Side-chain swaps in a minibinder against a HicB family antitoxin

The starting design is a 93-residue helical minibinder that sits, mainly through its second and fourth helices, against a type II toxin-antitoxin system HicB family antitoxin from Gemmatimonadota. All structures and binding effects here are computed, not measured.

Target: MSTKAENINYYMNLPYGERVLREVLEDGSSYYVARVVELEGCTSHGDTPAEALWNLQDAKLLYIETMLEDGLEPPLPRNQAVQRAT

Starting design: SEPEEYVELIERAVAEGDIREMLRLVLKFFMRFGDEVSSGDFEEIIRRLERILNSVIEEFRRAKGLSREERRKYLAKIDIMKQLIEILKRRAQ

Co-folded model of the target and the binder:
């Protein structure tokens, strides 16, 4: 039987979509929000796009751990088997 | 547990700046109560969450001399709360 750690590693290695958005504050400065497309509410933040995406890996881990702890299967990446143009 | 208990835990995590706990609680709230939002009376829960969000926004607006990490925590709190409220409002429609 798979262990919890093996299940977490399985999901962590799936090709989830990742997006970064720039938010402009009232003072004209920016910060960045990264999200995992298929994992609703899986979000992170940074002062640069790279930082937000780096922090997203921790948020993804937490998301997957929390679902598995509750006996739920995390959603699979939508287009894992279907890829559109490079 | 009851939705109100989760709101109290979320409020505490916000006050403590515990971003990981906020994310965990928001996810568990959605997993436990998300399907009930369209059929239940969640308007007061949403209003309580909106008050928490507005308090954080006002605190951030007044803050001076924030470190990089302090600023990031405020922005994370705001974004996480906005997402939770948006999801709940969408499902209540």
């Amino acid at each position: 039987m798979s262990t919890k750690a093996e299940n977490i590693n399985y999901y962590m290695n799936l090709p989830y979509g990742e997006r970064v958005l720039r938010e402009v504050l009232e003072d004209g400065s920016s910060y960045y929000v990264a999200r995992v497309v298929e994992l609703e509410g899986c979000t992170s933040h940074g002062d640069t796009p790279a930082e937000a995406l780096w922090n997203l890996q921790d948020a993804k881990l937490l998301y997957i751990e929390t679902m598995l702890e509750d006996g739920l299967e995390p959603p699979l990446p939508r287009n894992q088997a279907v890829q559109r143009a490079t | 547990s009851e939705p109100e208990e989760y709101v109290e835990l979320i409020e505490r995590a916000v006050a403590e700046g515990d971003i990981r706990e906020m994310l965990r609680l928001v996810l568990k709230f959605f997993m436990r109560f998300g399907d009930e939002v369209s059929s239940g009376d969640f308007e007061e829960i949403i209003r309580r969450l909106e008050r928490i969000l507005n308090s954080v926004i006002e605190e951030f607006r007044r803050a001076k001399g924030l470190s990089r990490e302090e600023r990031r925590k405020y922005l994370a709190k705001i974004d996480i709360m906005k997402q939770l409220i948006e999801i709940l409002k969408r499902r209540a429609q």

Binder helix 2 lies along the target helix bearing Leu62, Tyr63, Thr66 and Met67. Binder helix 4 crosses the target's strands, with arginines near either end reaching target Asp47, Glu51 and Glu40. Each variant is made from the running best, initially this design, and every swap is in the binder.

Problem. Leu27 rests on target Tyr63 and Thr66, Arg71 bonds to target Ser29 and Asp47, and Ile80 grazes target Thr43 and His45. Is predicted binding preserved, improved or reduced following Leu27→Gly, Arg71→Ile and Ile80→Val?

Solution. Greatly reduced, with no reliable placement of the binder. Losing both a hydrophobic side chain and a charge pair may be responsible, though the swaps cannot be separated.

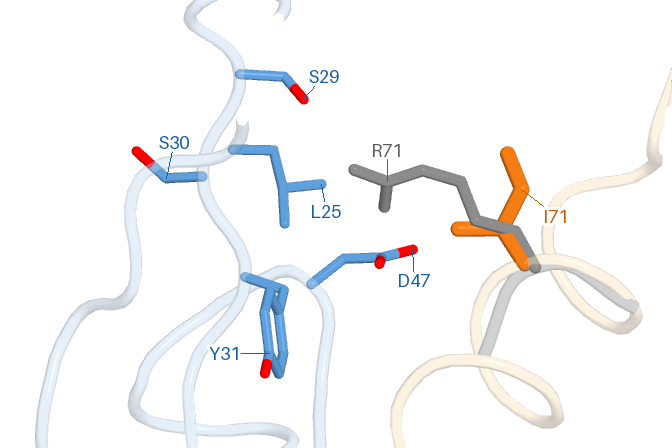
Arg71→Ile, laid onto the earlier pose, with the old side chain gray, the new one orange, and target residues including Ser29 and Asp47 blue. The close-ups each come from a single predicted structure, whose polar contacts are dashed; the discussion ignores those that don't recur across predictions.

Problem. Arg24 brushes target Leu62 and Thr66, Leu27 meets target Tyr63 and Thr66, and Lys28 pairs with target Asp70. Do Arg24→Glu, Leu27→Met and Lys28→Arg compromise recognition?

Solution. Yes, modelled recognition suffers. Glu24 touches target Leu62, Met27 trades target Thr66 for Leu62, and Arg28 adds a salt bridge to target Glu69, while binder Arg68 loses target Glu51. An added charge pair need not improve the whole interface.

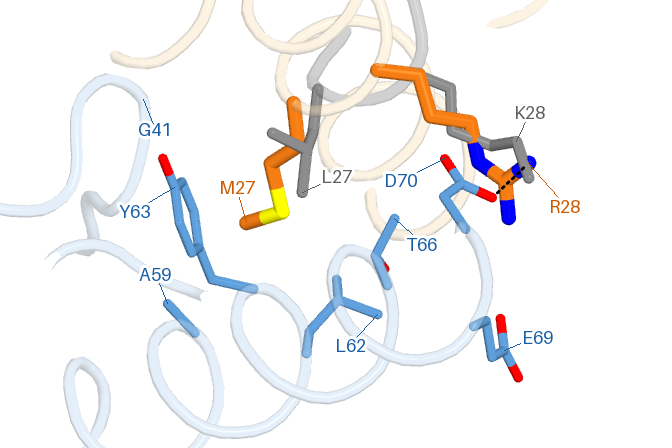
Leu27→Met and Lys28→Arg beside target Leu62, Tyr63, Thr66, Glu69 and Asp70.

Problem. Arg24 only skims target Leu62 and Thr66. True or false: the Arg24→Ser variant is predicted to bind less tightly than the running best.

Solution. True. Serine skims the same residues, but binder Lys28 loses its salt bridge to target Asp70, suggesting an indirect cost.

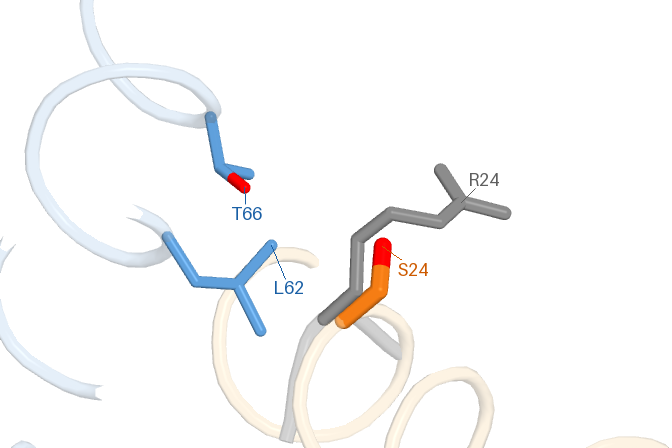
Arg24→Ser beside target Leu62 and Thr66.

Problem. Arg20 leans on target Leu62, Asp79 bonds to target Arg35, Thr43 and His45, and Ile80 grazes the latter two. After Arg20→Gln, Asp79→Asn and Ile80→Glu, does predicted binding go down?

Solution. Yes, sharply, and no dependable pose emerges. Charging the hydrophobic position 80 may disturb packing, but no swap is tested alone.

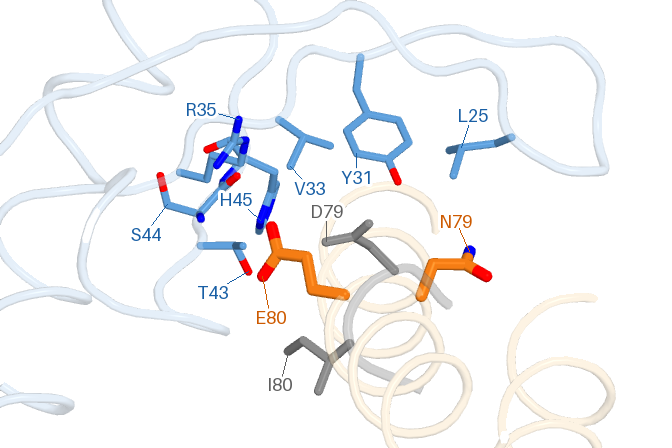
Asp79→Asn and Ile80→Glu near target Val33, Arg35, Thr43 and His45.

Problem. Arg20 and, faintly, Arg24 touch target Leu62, while Arg72 pairs with target Glu51. Are Arg20→Glu, Arg24→Leu and Arg72→Met deleterious to binding?

Solution. Yes, severely so in the prediction, which leaves the binder's position uncertain. Removing so much positive charge plausibly suits this acidic surface poorly.

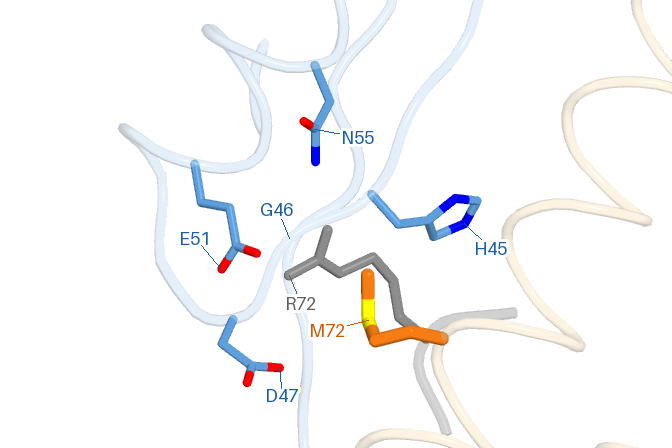
Arg72→Met near target His45, Asp47 and Glu51.

Problem. Ile87 lies against target Glu40. Is binding preserved, improved or reduced following Ile87→Glu?

Solution. Predicted binding is reduced. Glu87 keeps the contact but puts negative charge beside target Glu40, probably causing repulsion. Binder Gln83 also loses its hydrogen bond to target Arg35.

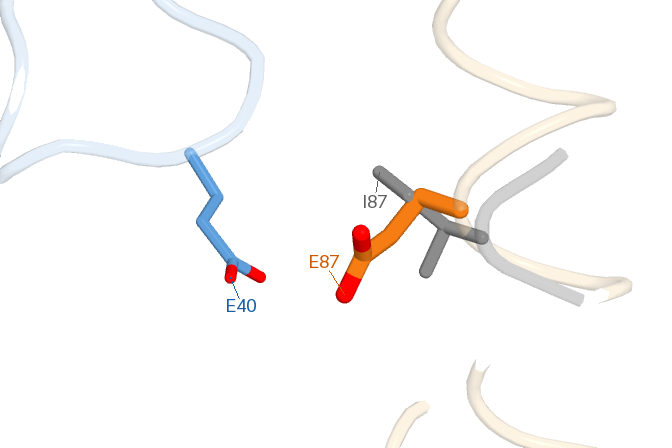
Ile87→Glu beside target Glu40.

Problem. Leu27 nestles against target Tyr63 and Thr66. Does Leu27→Gln compromise recognition?

Solution. Yes, computed recognition weakens. Gln27 keeps both neighbours and hydrogen-bonds to the backbone of target Tyr63, while binder Ala76 leaves target His45. The new bond may not repay the cost of taking an amide out of water.

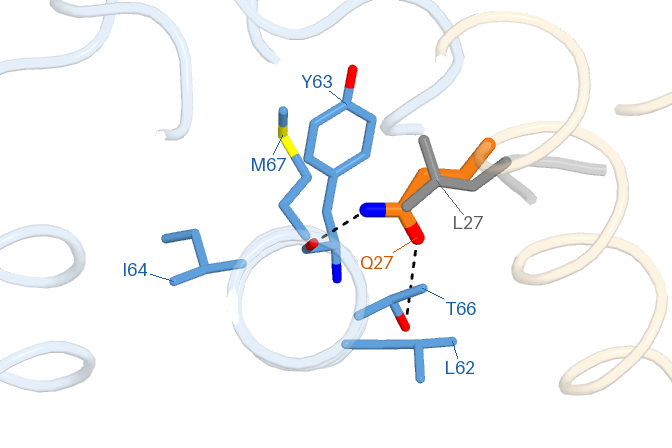
Leu27→Gln among target Leu62, Tyr63, Thr66 and Met67.

Problem. Arg20 contacts target Leu62, Gln83 hydrogen-bonds to target Arg35 and Thr43, and Ile87 touches target Glu40. True or false: Arg20→His, Gln83→Phe and Ile87→Tyr together loosen predicted binding.

Solution. True. The pose is too uncertain to reveal new contacts. The rings may fit poorly, though none can be singled out.

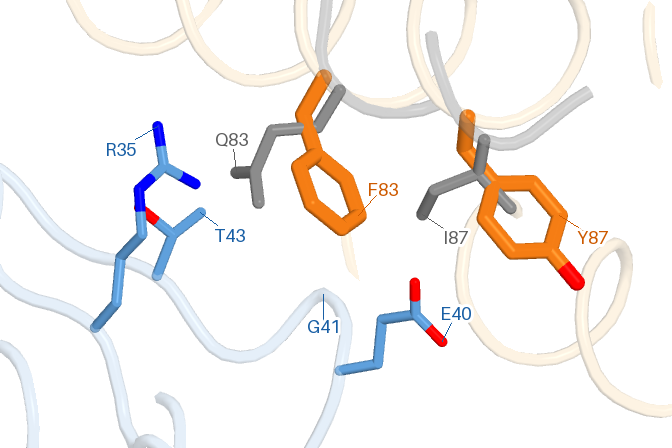
Gln83→Phe and Ile87→Tyr near target Arg35, Glu40, Gly41 and Thr43.

Problem. Phe30 grazes target Glu40, Arg68 pairs with target Asp47 and Glu51, and Arg71 bonds to target Ser29 and Asp47. Does binding fall after Phe30→Tyr, Arg68→Lys and Arg71→Trp?

Solution. Yes, it is expected to fall, and the complex has no trustworthy arrangement. Lysine retains a positive charge but tryptophan does not, which may weaken attraction to this acidic patch.

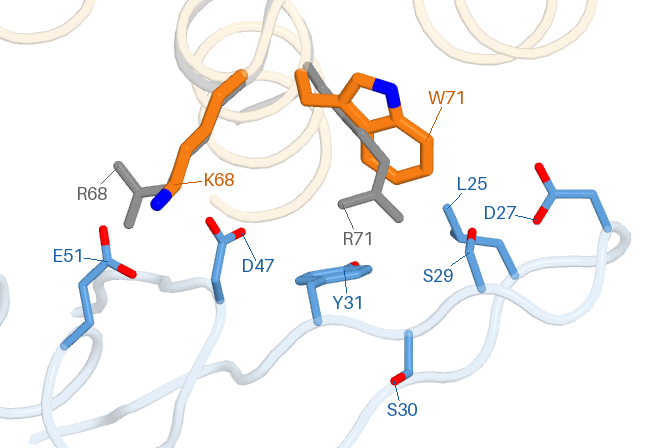
Arg71→Trp and Arg68→Lys near target Ser29, Asp47 and Glu51.

Problem. Arg90 forms a salt bridge with target Glu40. Is Arg90→Gln deleterious to binding?

Solution. Yes, it is predicted to be. Gln90 finds no lasting partner, and hydrogen bonds to target Ser29 and Arg35 disappear elsewhere. Gains such as binder Arg24 pairing with target Glu69 apparently fail to compensate.

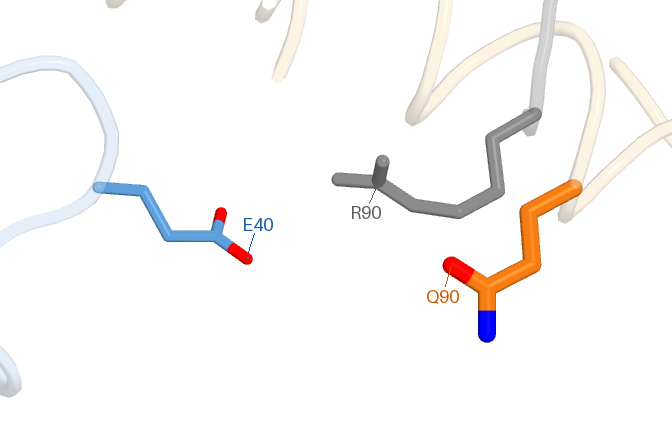
Arg90→Gln beside target Glu40.

Problem. Met31 sits against target Met67, Asp70 and Leu72. Is binding preserved, improved or reduced following Met31→Phe?

Solution. Predicted binding is greatly improved, and this variant becomes the running best. Phe31 contacts target Tyr63, Thr66, Met67 and Leu72, so its broad ring probably fills this hydrophobic patch more fully. Binder Arg24, Phe30 and Gln83 also settle against target Leu62, Glu40 and Gly41, respectively.

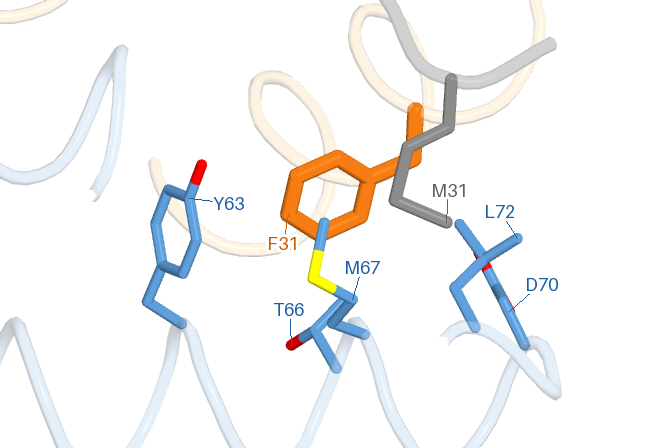
Met31→Phe among target Tyr63, Thr66, Met67, Asp70 and Leu72.

Problem. Asp79 now touches target Val33 and hydrogen-bonds to target Thr43. Does Asp79→Val compromise recognition?

Solution. No, modelled recognition improves, and Val79 joins Phe31 in the running best. Valine rests on target Tyr31 and Val33, and binder Leu75 gains target His45. A nonpolar side chain seems to suit this strand surface better than a charge, even though binder Arg71 and Gln83 lose hydrogen bonds.

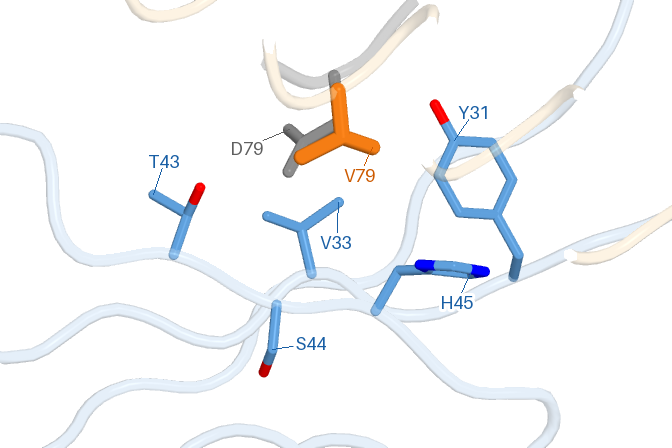
Asp79→Val near target Tyr31, Val33, Thr43 and His45.

Problem. Arg71 now merely brushes target Leu25, Ser29 and Ser30. True or false: the Arg71→Val variant is expected to bind less tightly than the running best.

Solution. True. Val71 makes no persistent contact, and binder Phe60 comes away from target Leu25. Arginine may support nearby packing or offer longer-range attraction to the acidic target.

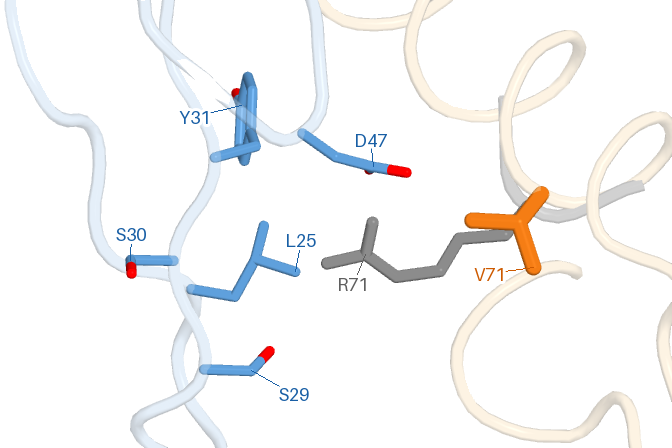
Arg71→Val near target Leu25, Ser29, Ser30 and Asp47.

Problem. Arg32 and Lys82 have no regular target partners, while Gln83 lies on target Gly41 and Thr43. After Arg32→Glu, Lys82→Arg and Gln83→Glu, does binding drop?

Solution. Yes, predicted binding drops. Yet Arg82 hydrogen-bonds to target Tyr31, Glu83 forms a salt bridge with target Arg35, and binder Val79 gains target Thr43. These contacts do not explain the decline.

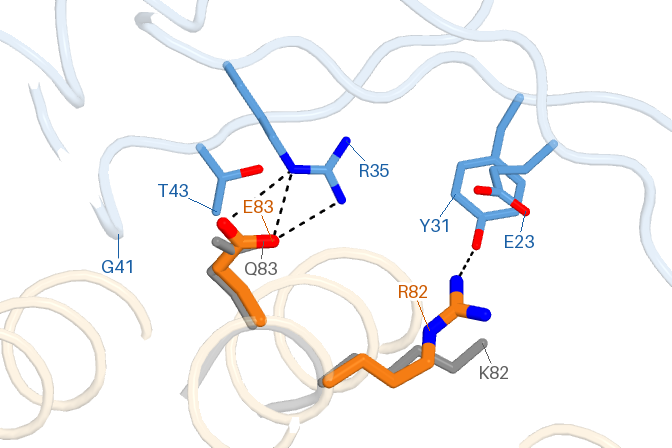
Gln83→Glu and Lys82→Arg near target Glu23, Tyr31, Arg35 and Thr43.

Problem. Leu23 presses on target Leu62, Lys82 lacks a regular target partner, and Gln83 meets target Gly41 and Thr43. Are Leu23→Ala, Lys82→Arg and Gln83→Glu deleterious to binding?

Solution. No, the set is predicted to be advantageous and is carried forward. Arg82 pairs with target Glu23 and Glu83 with target Arg35, while Ala23 scarcely reaches target Leu62. The salt bridges may help, but the previous variant shares both swaps behind them. The difference could reflect a cost of Glu32, a benefit of Ala23, or both.

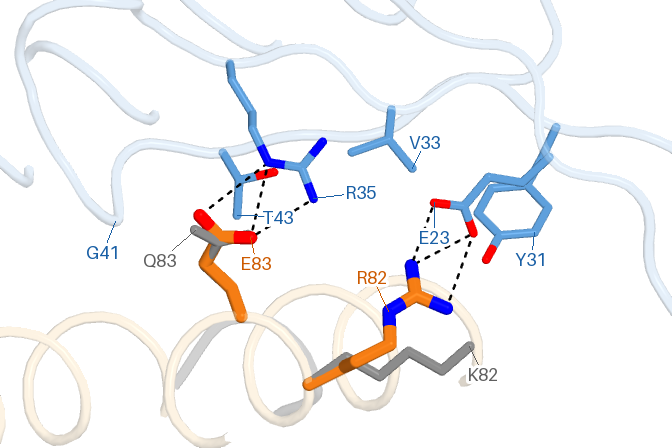
Gln83→Glu and Lys82→Arg near target Glu23, Val33, Arg35 and Gly41.

Problem. Phe31 spans target Tyr63, Thr66, Met67 and Leu72, Phe60 covers target Leu25, and Ile87 touches target Glu40. Is binding preserved, improved or reduced following Phe31→Leu, Phe60→Leu and Ile87→Phe?

Solution. Computed binding is greatly reduced. Leu31 retains only target Leu72, Leu60 hardly reaches target Leu25, and Phe87 stays on target Glu40. Lost aromatic packing is a likely cause, though each swap's share is unknown.

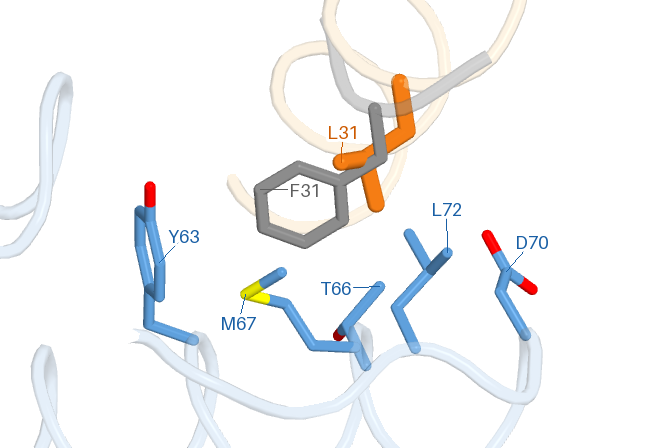
Phe31→Leu among target Tyr63, Thr66, Met67 and Leu72.

The best design overall carries Leu23→Ala, Met31→Phe, Asp79→Val, Lys82→Arg and Gln83→Glu. It is predicted to bind far better than the start, with a confidently modelled interface.

Final design: SEPEEYVELIERAVAEGDIREMARLVLKFFFRFGDEVSSGDFEEIIRRLERILNSVIEEFRRAKGLSREERRKYLAKIVIMRELIEILKRRAQ

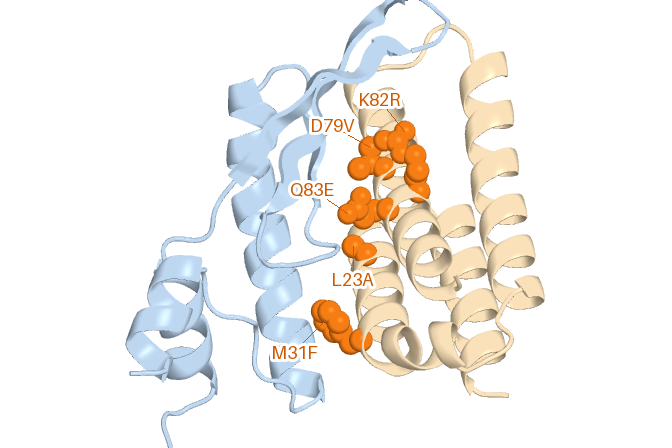
The final complex, with the target pale blue, the binder pale orange, and side chains that differ from the start as orange spheres.

The predictions favor a binder that covers the target's helical and strand surfaces with hydrophobic side chains. On helix 2, that means an aromatic ring at position 31 against target Tyr63, Thr66, Met67 and Leu72, with leucine at 27 alongside. Over the strands, it means valine at 79 on target Tyr31 and Val33, accompanied by binder Leu75 and Phe60.

Around these patches, the predictions favor mostly positive charge. Binder Arg68, Arg71 and Arg72 face the acidic patch of target Asp47 and Glu51, binder Arg90 and Arg91 face target Glu40, and binder Arg20, Arg24 and Lys28 face target Glu65, Glu69 and Asp70. Binder Arg82 and Glu83 complement target Glu23 and Arg35, although their benefit appears only together with Ala23.

The changes to avoid, by these predictions, are a polar side chain at binder position 27, a nonaromatic one at 31, an acid at 87 beside target Glu40, and the loss of arginine at 24, 71 or 90, even where its direct contact looks slight.